A phenylalanine lies on a strand just before the proline-rich tail of the bacterial molybdopterin synthase sulfur carrier subunit, offering a flat, nonpolar ring to a binder. This protein is our target, and the binder is a nanobody. Every structure and outcome here is a model's prediction, untested by experiment.

Target sequence: MSVHVKYFASLRETIGRSSDEISITGPATVEQIWQQTTSGMQRPERVLVAINQEYADFAQVVNDGDEVAFFPPVTGG

Starting nanobody: QVQLVESGGGLVQAGGSLRLSCAASGLTDIIARRGWFRQAPGKEREFVAAINIFGTTDYADSVKGRFTISRDNSKNTQYLQMNSLKPEDTAVYYCAADPGFHGREESEYDYWGQGTQVTVSS

Modelled complex:
């Protein structure tokens, strides 16, 4: 399974890169993707996730060829 | 607090071009969808164009091929390049932003500018 991972805004600085391309054997949840790409970094409580440009949650299953994006909440103020 | 301020409107002859700008403060442009809407006299406000954090663009059929939406992340500014302008493009143009990724409904947009007038004469 091949997954393209993207990090946006302040997460790029926290993670130290803007993207990852990963290979996983078998099905994986967003949580498992986070654990693999961040080497088990503790997830900030306010991280949002999208799969293929649709908001998702960390329990959702990721499929082959999916794009998973992590970012902080959008709104200021 | 989020503020959106449009500029670049004006009077132009049919066939001409204008470039609208929308400066944003208090908003991270990477996370938010950026949009343009317009309202002609006596009409409801209508969708013109949008660009999301992934770079995916959407255009109303009436402007496709003539208008181009873009953004400059370093300046928190979005642009609307309007070419081959027609009298029917005359309207107040509003920039807008929201946390979503797709859709054309004005009710989905949380933040709005005050509008800039574009007048296209024949």
């Amino acid at each position: 399974m091949s997954v393209h991972v993207k990090y946006f805004a302040s997460l790029r600085e926290t993670i130290g890169r803007s993207s990852d391309e990963i290979s996983i054997t078998g099905p994986a949840t967003v949580e498992q993707i986070w654990q693999q790409t961040t080497s088990g970094m503790q997830r900030p409580e306010r991280v949002l996730v999208a799969i293929n440009q649709e908001y998702a949650d960390f329990a959702q299953v990721v499929n082959d060829g999916d794009e998973v994006a992590f970012f902080p909440p959008v709104t200021g103020g | 607090q989020v503020q959106l301020v449009e500029s670049g409107g004006g009077l132009v002859q049919a066939g001409g071009s204008l470039r609208l700008s929308c400066a944003a403060s208090g908003l991270t442009d990477i996370i938010a969808r950026r949009g343009w809407f317009r309202q002609a006299p006596g009409k409801e406000r209508e969708f013109v164009a949008a660009i999301n954090i992934f770079g995916t663009t959407d255009y109303a059929d009436s402007v496709k091929g003539r208008f181009t939406i873009s953004r400059d992340n370093s300046k928190n500014t979005q642009y609307l390049q309007m070419n081959s302008l027609k009298p029917e493009d005359t309207a107040v143009y509003y920039c807008a932003a929201d946390p979503g990724f797709h859709g054309r409904e004005e009710s989905e947009y949380d933040y709005w500018g005050q509008g800039t007038q574009v007048t296209v004469s024949s």

Numbering runs sequentially along each chain, without an antibody scheme. That ring is the target's Phe71, and the nanobody approaches the site with its loops CDR1, CDR2 and CDR3. Each round mutates the working design, the best nanobody so far, and is judged against it.

## Round 1

Q: What happens if we change threonine 28 to alanine in CDR1?

A: Predicted binding is probably reduced, so we keep Thr28. It only grazes the target's Val74, and the shorter alanine makes no steady contact at all.

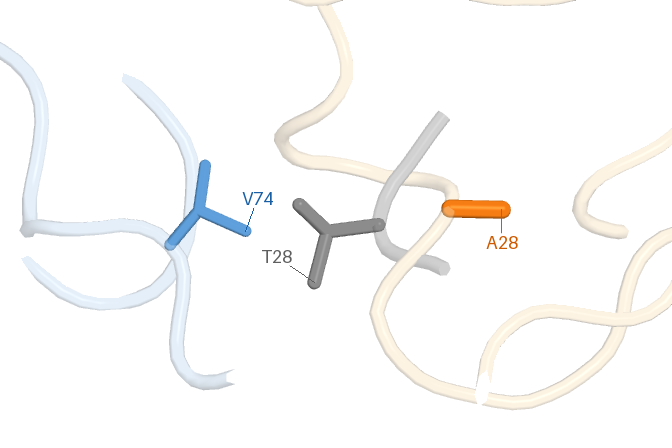
Threonine 28 to alanine near target Val74, with the old side chain gray, the new one orange and the target blue. These views use one predicted model apiece and draw its polar contacts as dashes; the text goes by what most predictions agree on, which may be fewer bonds.

## Round 2

Q: And threonine 56 to alanine, in CDR2?

A: The predicted loss is large. Thr56 hydrogen-bonds to the target's Gln53, and without it the model cannot place the nanobody confidently. Alanine has no hydroxyl, which suggests that this bond helps anchor the loop.

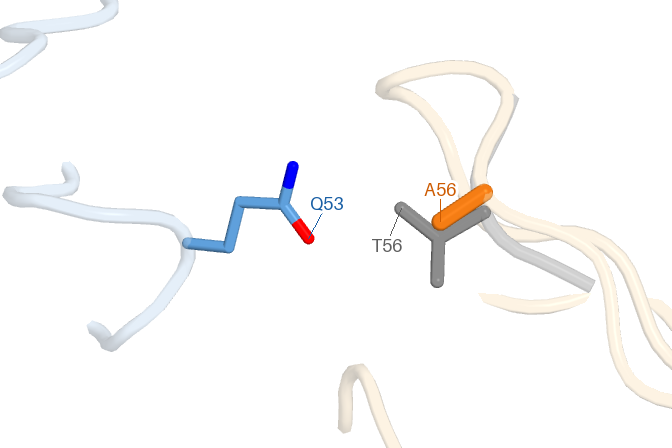
Threonine 56 to alanine beside target Gln53.

## Round 3

Q: In CDR3, what about glycine 100 to serine with phenylalanine 101 to glycine?

A: Predicted binding is far weaker, with no reliable pose. Gly100 merely brushes the target's Tyr55, whereas Phe101 nestles against target Ala50, Gln53, Glu54, Tyr55 and Phe71. Removing that ring is the likelier cause, though the mutations come together.

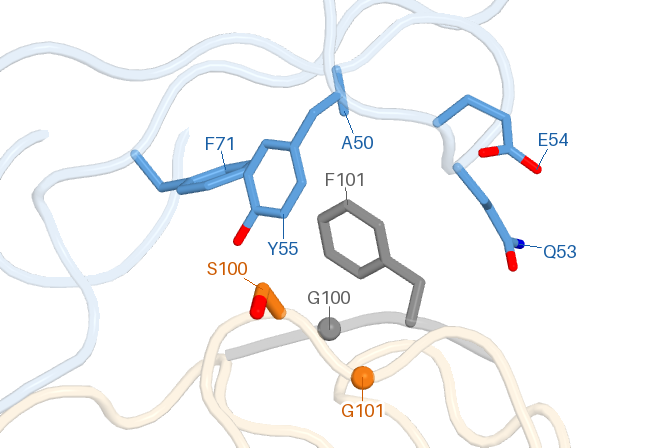
Phenylalanine 101 to glycine and glycine 100 to serine, overlaid on the earlier pose, with target Ala50, Gln53, Glu54, Tyr55 and Phe71.

## Round 4

Q: Does isoleucine 30 to serine, in CDR1, matter?

A: Predicted binding is essentially unchanged, and Ile30 stays. Either residue just skims the target's Ala9, so a large nonpolar side chain seems unnecessary here. The binder's Thr28 gains a hydrogen bond to the backbone of target Pro73, without evident benefit.

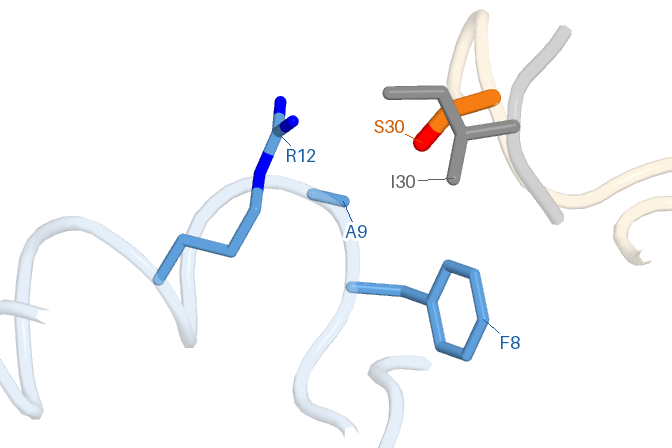
Isoleucine 30 to serine near target Phe8, Ala9 and Arg12.

## Round 5

Q: Suppose we pair leucine 27 to isoleucine, in CDR1, with isoleucine 53 to aspartate, in CDR2?

A: By the model, the nanobody is much less likely to bind, and its placement becomes uncertain. Leu27 hardly reaches the target's Val74, but Ile53 rests on target Phe71. Putting a charge against that ring is plausibly the greater cost.

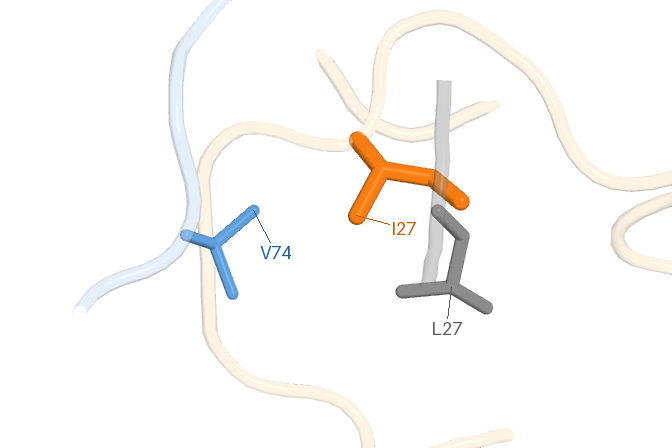
Leucine 27 to isoleucine near target Val74.

## Round 6

Q: How about asparagine 52 to methionine, in CDR2, with tyrosine 111 to serine, in CDR3?

A: We get a large predicted loss, and no trustworthy pose. Asn52 hydrogen-bonds to the target's Gln53, a role methionine is poorly suited to. Tyr111 has no steady target contact yet might support its own loop, so either mutation could be responsible.

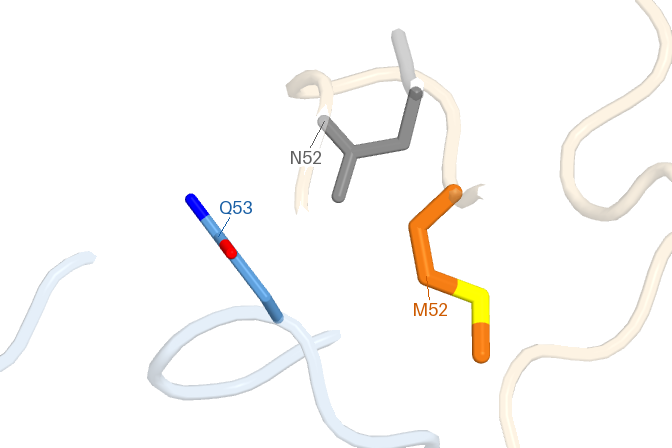
Asparagine 52 to methionine beside target Gln53.

## Round 7

Q: What follows from isoleucine 30 to alanine with isoleucine 31 to valine, both in CDR1?

A: Predicted binding is improved, and both mutations enter the working design. The pose shifts, and Ala30 now sits against the target's Ala9. Where Ile31 met target Val74, Val31 also reaches Phe71 and Pro72. The binder's Thr28 settles onto Val74 and hydrogen-bonds to its backbone, including a backbone-to-backbone bond. Together, the smaller side chains may let the loop lie closer.

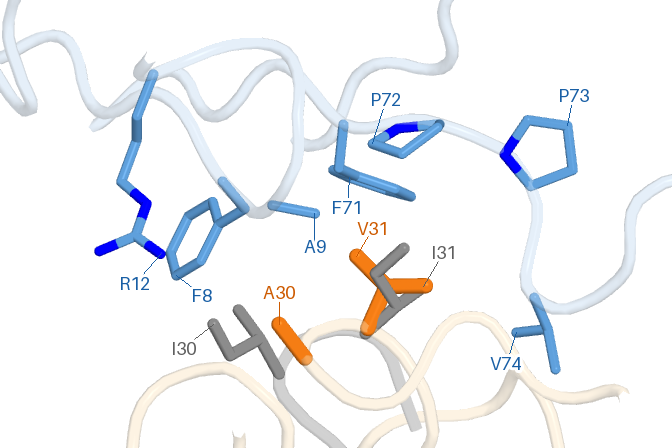
Isoleucine 30 to alanine and isoleucine 31 to valine, with target Ala9, Phe71, Pro72 and Val74.

## Round 8

Q: What of arginine 33 to lysine, in CDR1, with proline 99 to aspartate, in CDR3?

A: Predicted binding is weaker, so neither is kept. Position 33 makes no steady contact either way, and Asp99 retains proline's backbone hydrogen bond to target Tyr55 and its contact with Val74. Elsewhere, despite new contacts, the binder's Val31, Ala32 and Ile53 lose target Pro72, Val74 and Phe71, respectively. Perhaps the original residues help shape the loops.

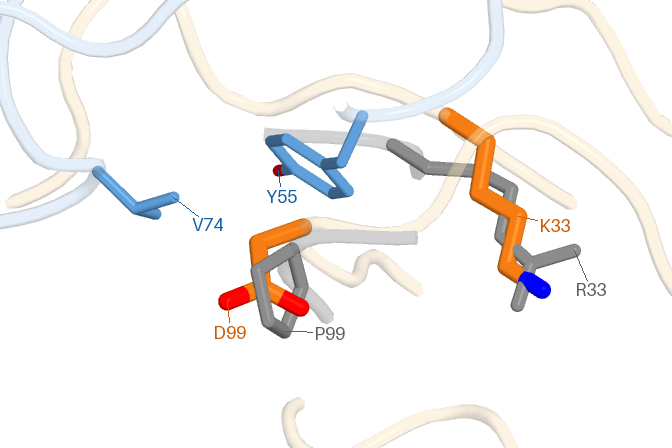
Proline 99 to aspartate and arginine 33 to lysine, with target Tyr55 and Val74.

## Round 9

Q: Now take alanine 32 to tyrosine, in CDR1, with tyrosine 111 to valine. What changes?

A: The result is a predicted loss. Tyr32 still meets the target's Val74, while Val111 gives up light contact with target Val74 and Thr75. The binder's Thr28 loses its packing and backbone-to-backbone bond with Val74, and Ala30 leaves target Ala9. The bulky ring may be displacing CDR1.

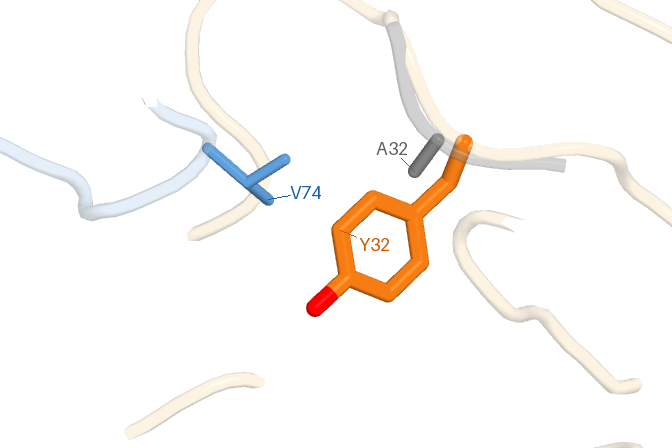
Alanine 32 to tyrosine beside target Val74.

## Round 10

Q: What does one added hydroxyl do, in phenylalanine 101 to tyrosine?

A: Predicted binding is sharply reduced, and the model settles on no convincing pose. The hollow around target Ala50, Tyr55 and Phe71, which holds the phenylalanine, may lack room or a partner for the polar tip.

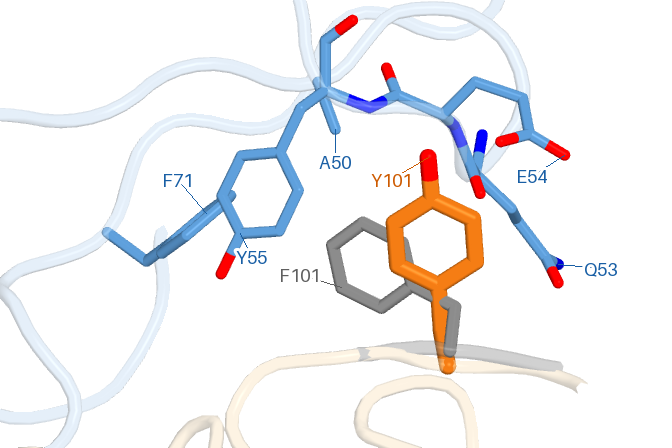
Phenylalanine 101 to tyrosine, overlaid on the earlier pose, with target Ala50, Gln53, Glu54, Tyr55 and Phe71.

## Round 11

Q: And leucine 27 to methionine?

A: This is a predicted gain, and Met27 is carried forward. Leucine only brushes the target's Val74 and Thr75, while methionine packs against Val74, perhaps because its unbranched chain reaches farther. The gain comes even though the binder's Thr28 loses a hydrogen bond to Val74, Pro99 leaves Val74, and Ala30 leaves target Ala9.

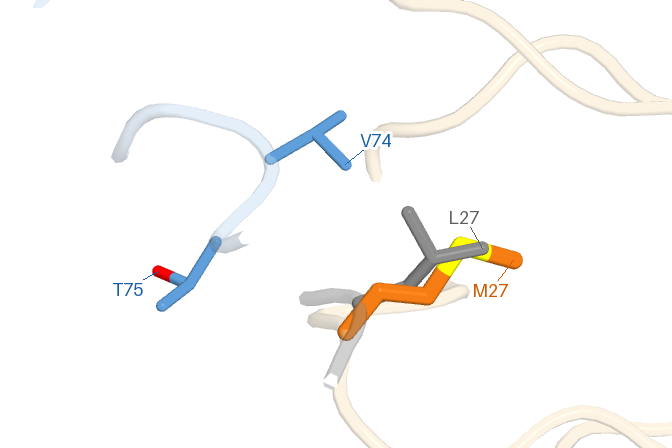
Leucine 27 to methionine, with target Val74 and Thr75.

## Round 12

Q: What if we return methionine 27 to leucine and change alanine 32 to serine?

A: Predicted binding is much weaker. Both positions lose their hold on the target's Val74: Leu27 only skims target Thr75, and Ser32 target Tyr55. The binder's Val31 also leaves target Phe71, although His102 gains contact with target Gln53. The drop exceeds the previous round's gain, suggesting that polar serine adds to the cost.

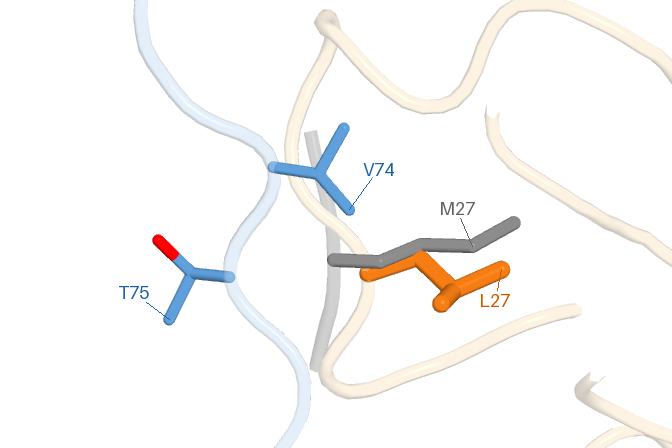
Methionine 27 to leucine, with target Val74 and Thr75.

## Round 13

Q: How does phenylalanine 101 to tryptophan fare?

A: The model makes binding far less likely and finds no dependable pose. The double ring is presumably too large for the space phenylalanine fills between target Ala50, Tyr55 and Phe71. Being aromatic does not appear to be enough.

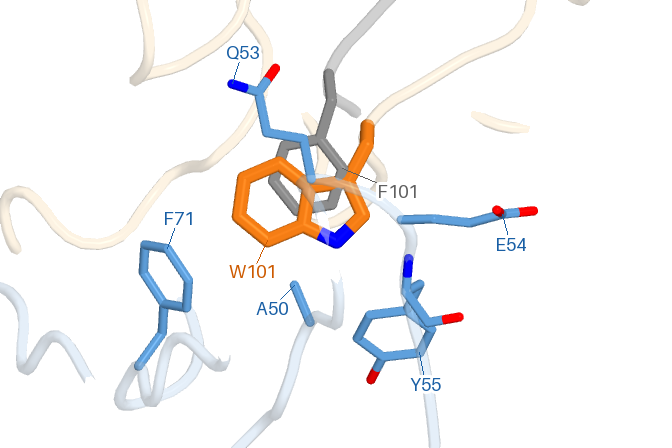
Phenylalanine 101 to tryptophan among target Ala50, Gln53, Glu54, Tyr55 and Phe71.

## Round 14

Q: What comes of isoleucine 53 to methionine with glycine 100 to alanine?

A: Predicted binding is stronger, and the working design takes both. Met53 lies on the target's Phe8 and Phe71, as isoleucine did, while Ala100 adds a faint contact with target Tyr55. The binder's Tyr111 now rests on target Thr75, and Val31 leaves target Pro72. Flexible methionine may fit the rings better, or alanine may stiffen CDR3; we cannot separate the two.

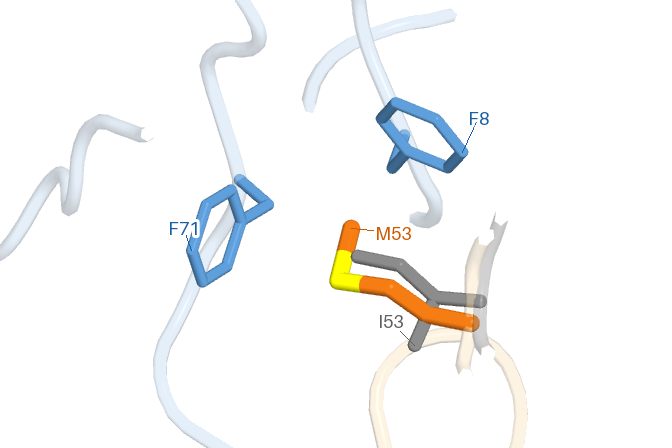
Isoleucine 53 to methionine against target Phe8 and Phe71.

## Round 15

Q: Consider phenylalanine 54 to tyrosine, in CDR2, with tyrosine 111 to phenylalanine. What is the effect?

A: A large predicted loss follows. Tyr54 keeps the contacts with target Phe8, Gln53 and Ala69 and adds Glu67. Phe111 leaves target Thr75 and barely reaches Val74, and the binder's His102 loses its hydrogen bond to target Glu54. Either the added or the removed hydroxyl might unsettle the fit.

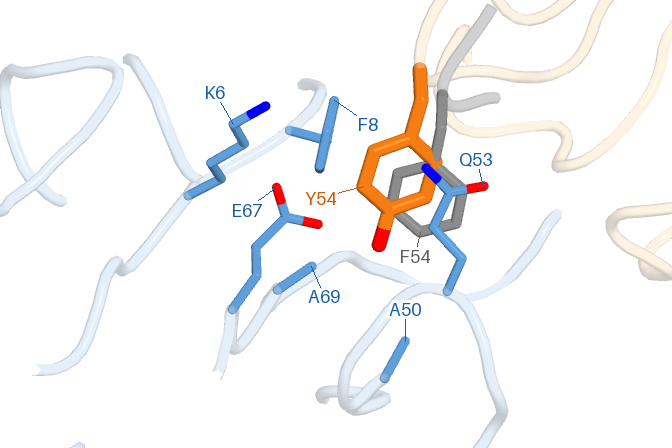
Phenylalanine 54 to tyrosine, with target Phe8, Gln53, Glu67 and Ala69.

## Round 16

Q: What about methionine 53 to alanine with phenylalanine 101 to tyrosine?

A: Predicted binding falls steeply, leaving no reliable pose. Alanine is probably too short to cover the target's Phe8 and Phe71 as methionine does. Yet Tyr101 alone had a similar effect in round 10, so we learn little about position 53.

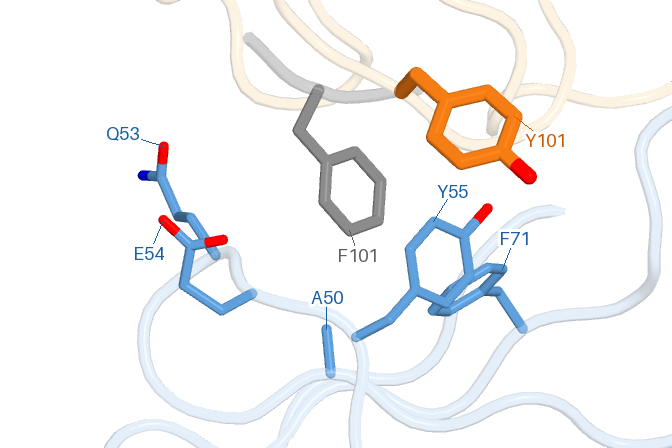
Phenylalanine 101 to tyrosine, overlaid on the earlier pose, with target Ala50, Gln53, Glu54, Tyr55 and Phe71.

## Round 17

Q: And methionine 27 to lysine with methionine 53 to leucine?

A: The nanobody is far less likely to bind, by the model, which cannot position it with confidence. Lysine brings a charge to where Met27 meets the target's nonpolar Val74, and branched leucine may fit target Phe8 and Phe71 less well. Either could explain the loss.

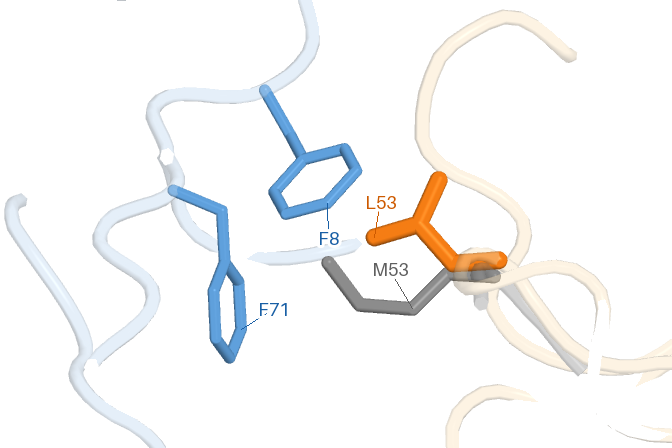
Methionine 53 to leucine beside target Phe8 and Phe71.

## Round 18

Q: What happens with valine 31 to isoleucine and methionine 53 to isoleucine, both starting residues?

A: Predicted binding is greatly reduced. Ile31 adds target Pro72 and Pro73 to its contacts with Phe71 and Val74, but Ile53 keeps only Phe71, losing target Phe8. In CDR3, His102 loses its bond to target Glu54, and Tyr111 leaves target Thr75. Extra contact in one loop seems not to repay a poorer fit elsewhere.

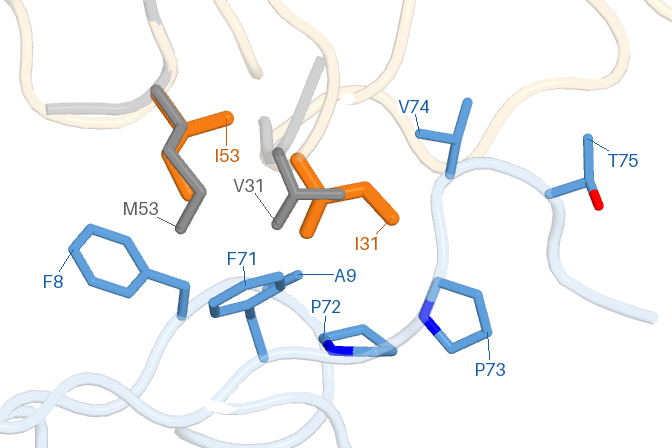
Valine 31 to isoleucine and methionine 53 to isoleucine, with target Phe8, Phe71, Pro72, Pro73 and Val74.

## What the target wants

The best design is that of round 14, carrying Met27, Ala30, Val31, Met53 and Ala100. Its predicted binding is far stronger than the start's, and the model is confident in its interface.

Final nanobody: QVQLVESGGGLVQAGGSLRLSCAASGMTDAVARRGWFRQAPGKEREFVAAINMFGTTDYADSVKGRFTISRDNSKNTQYLQMNSLKPEDTAVYYCAADPAFHGREESEYDYWGQGTQVTVSS

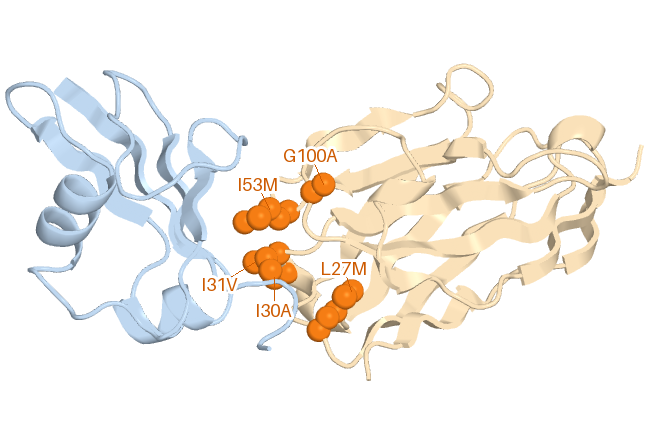
The final complex, with the target pale blue, the binder pale orange and side chains that differ from the start as orange spheres.

The predictions favor phenylalanine at binder position 101, set against target Ala50, Gln53, Glu54, Tyr55 and Phe71. In CDR2, they favor nonpolar Met53 and Phe54 over the target's strands around Phe8, Ala69 and Phe71. In CDR1, they favor Met27, Thr28, Val31 and Ala32 gathered around target Val74, with a small neighbor at position 30.

Polar contacts complete the modelled interface. The binder's Thr56 hydrogen-bonds to target Gln53, His102 to Gln53 and Glu54, and the backbone of Pro99 to Tyr55, while Tyr111 rests on Thr75.

The clearest things to avoid, by these predictions, are enlarging Phe101 and removing the hydroxyl of Thr56. Paired mutations also caution, less firmly, against charge at binder positions 27 and 53, bulk or polarity at 32, and replacing Asn52.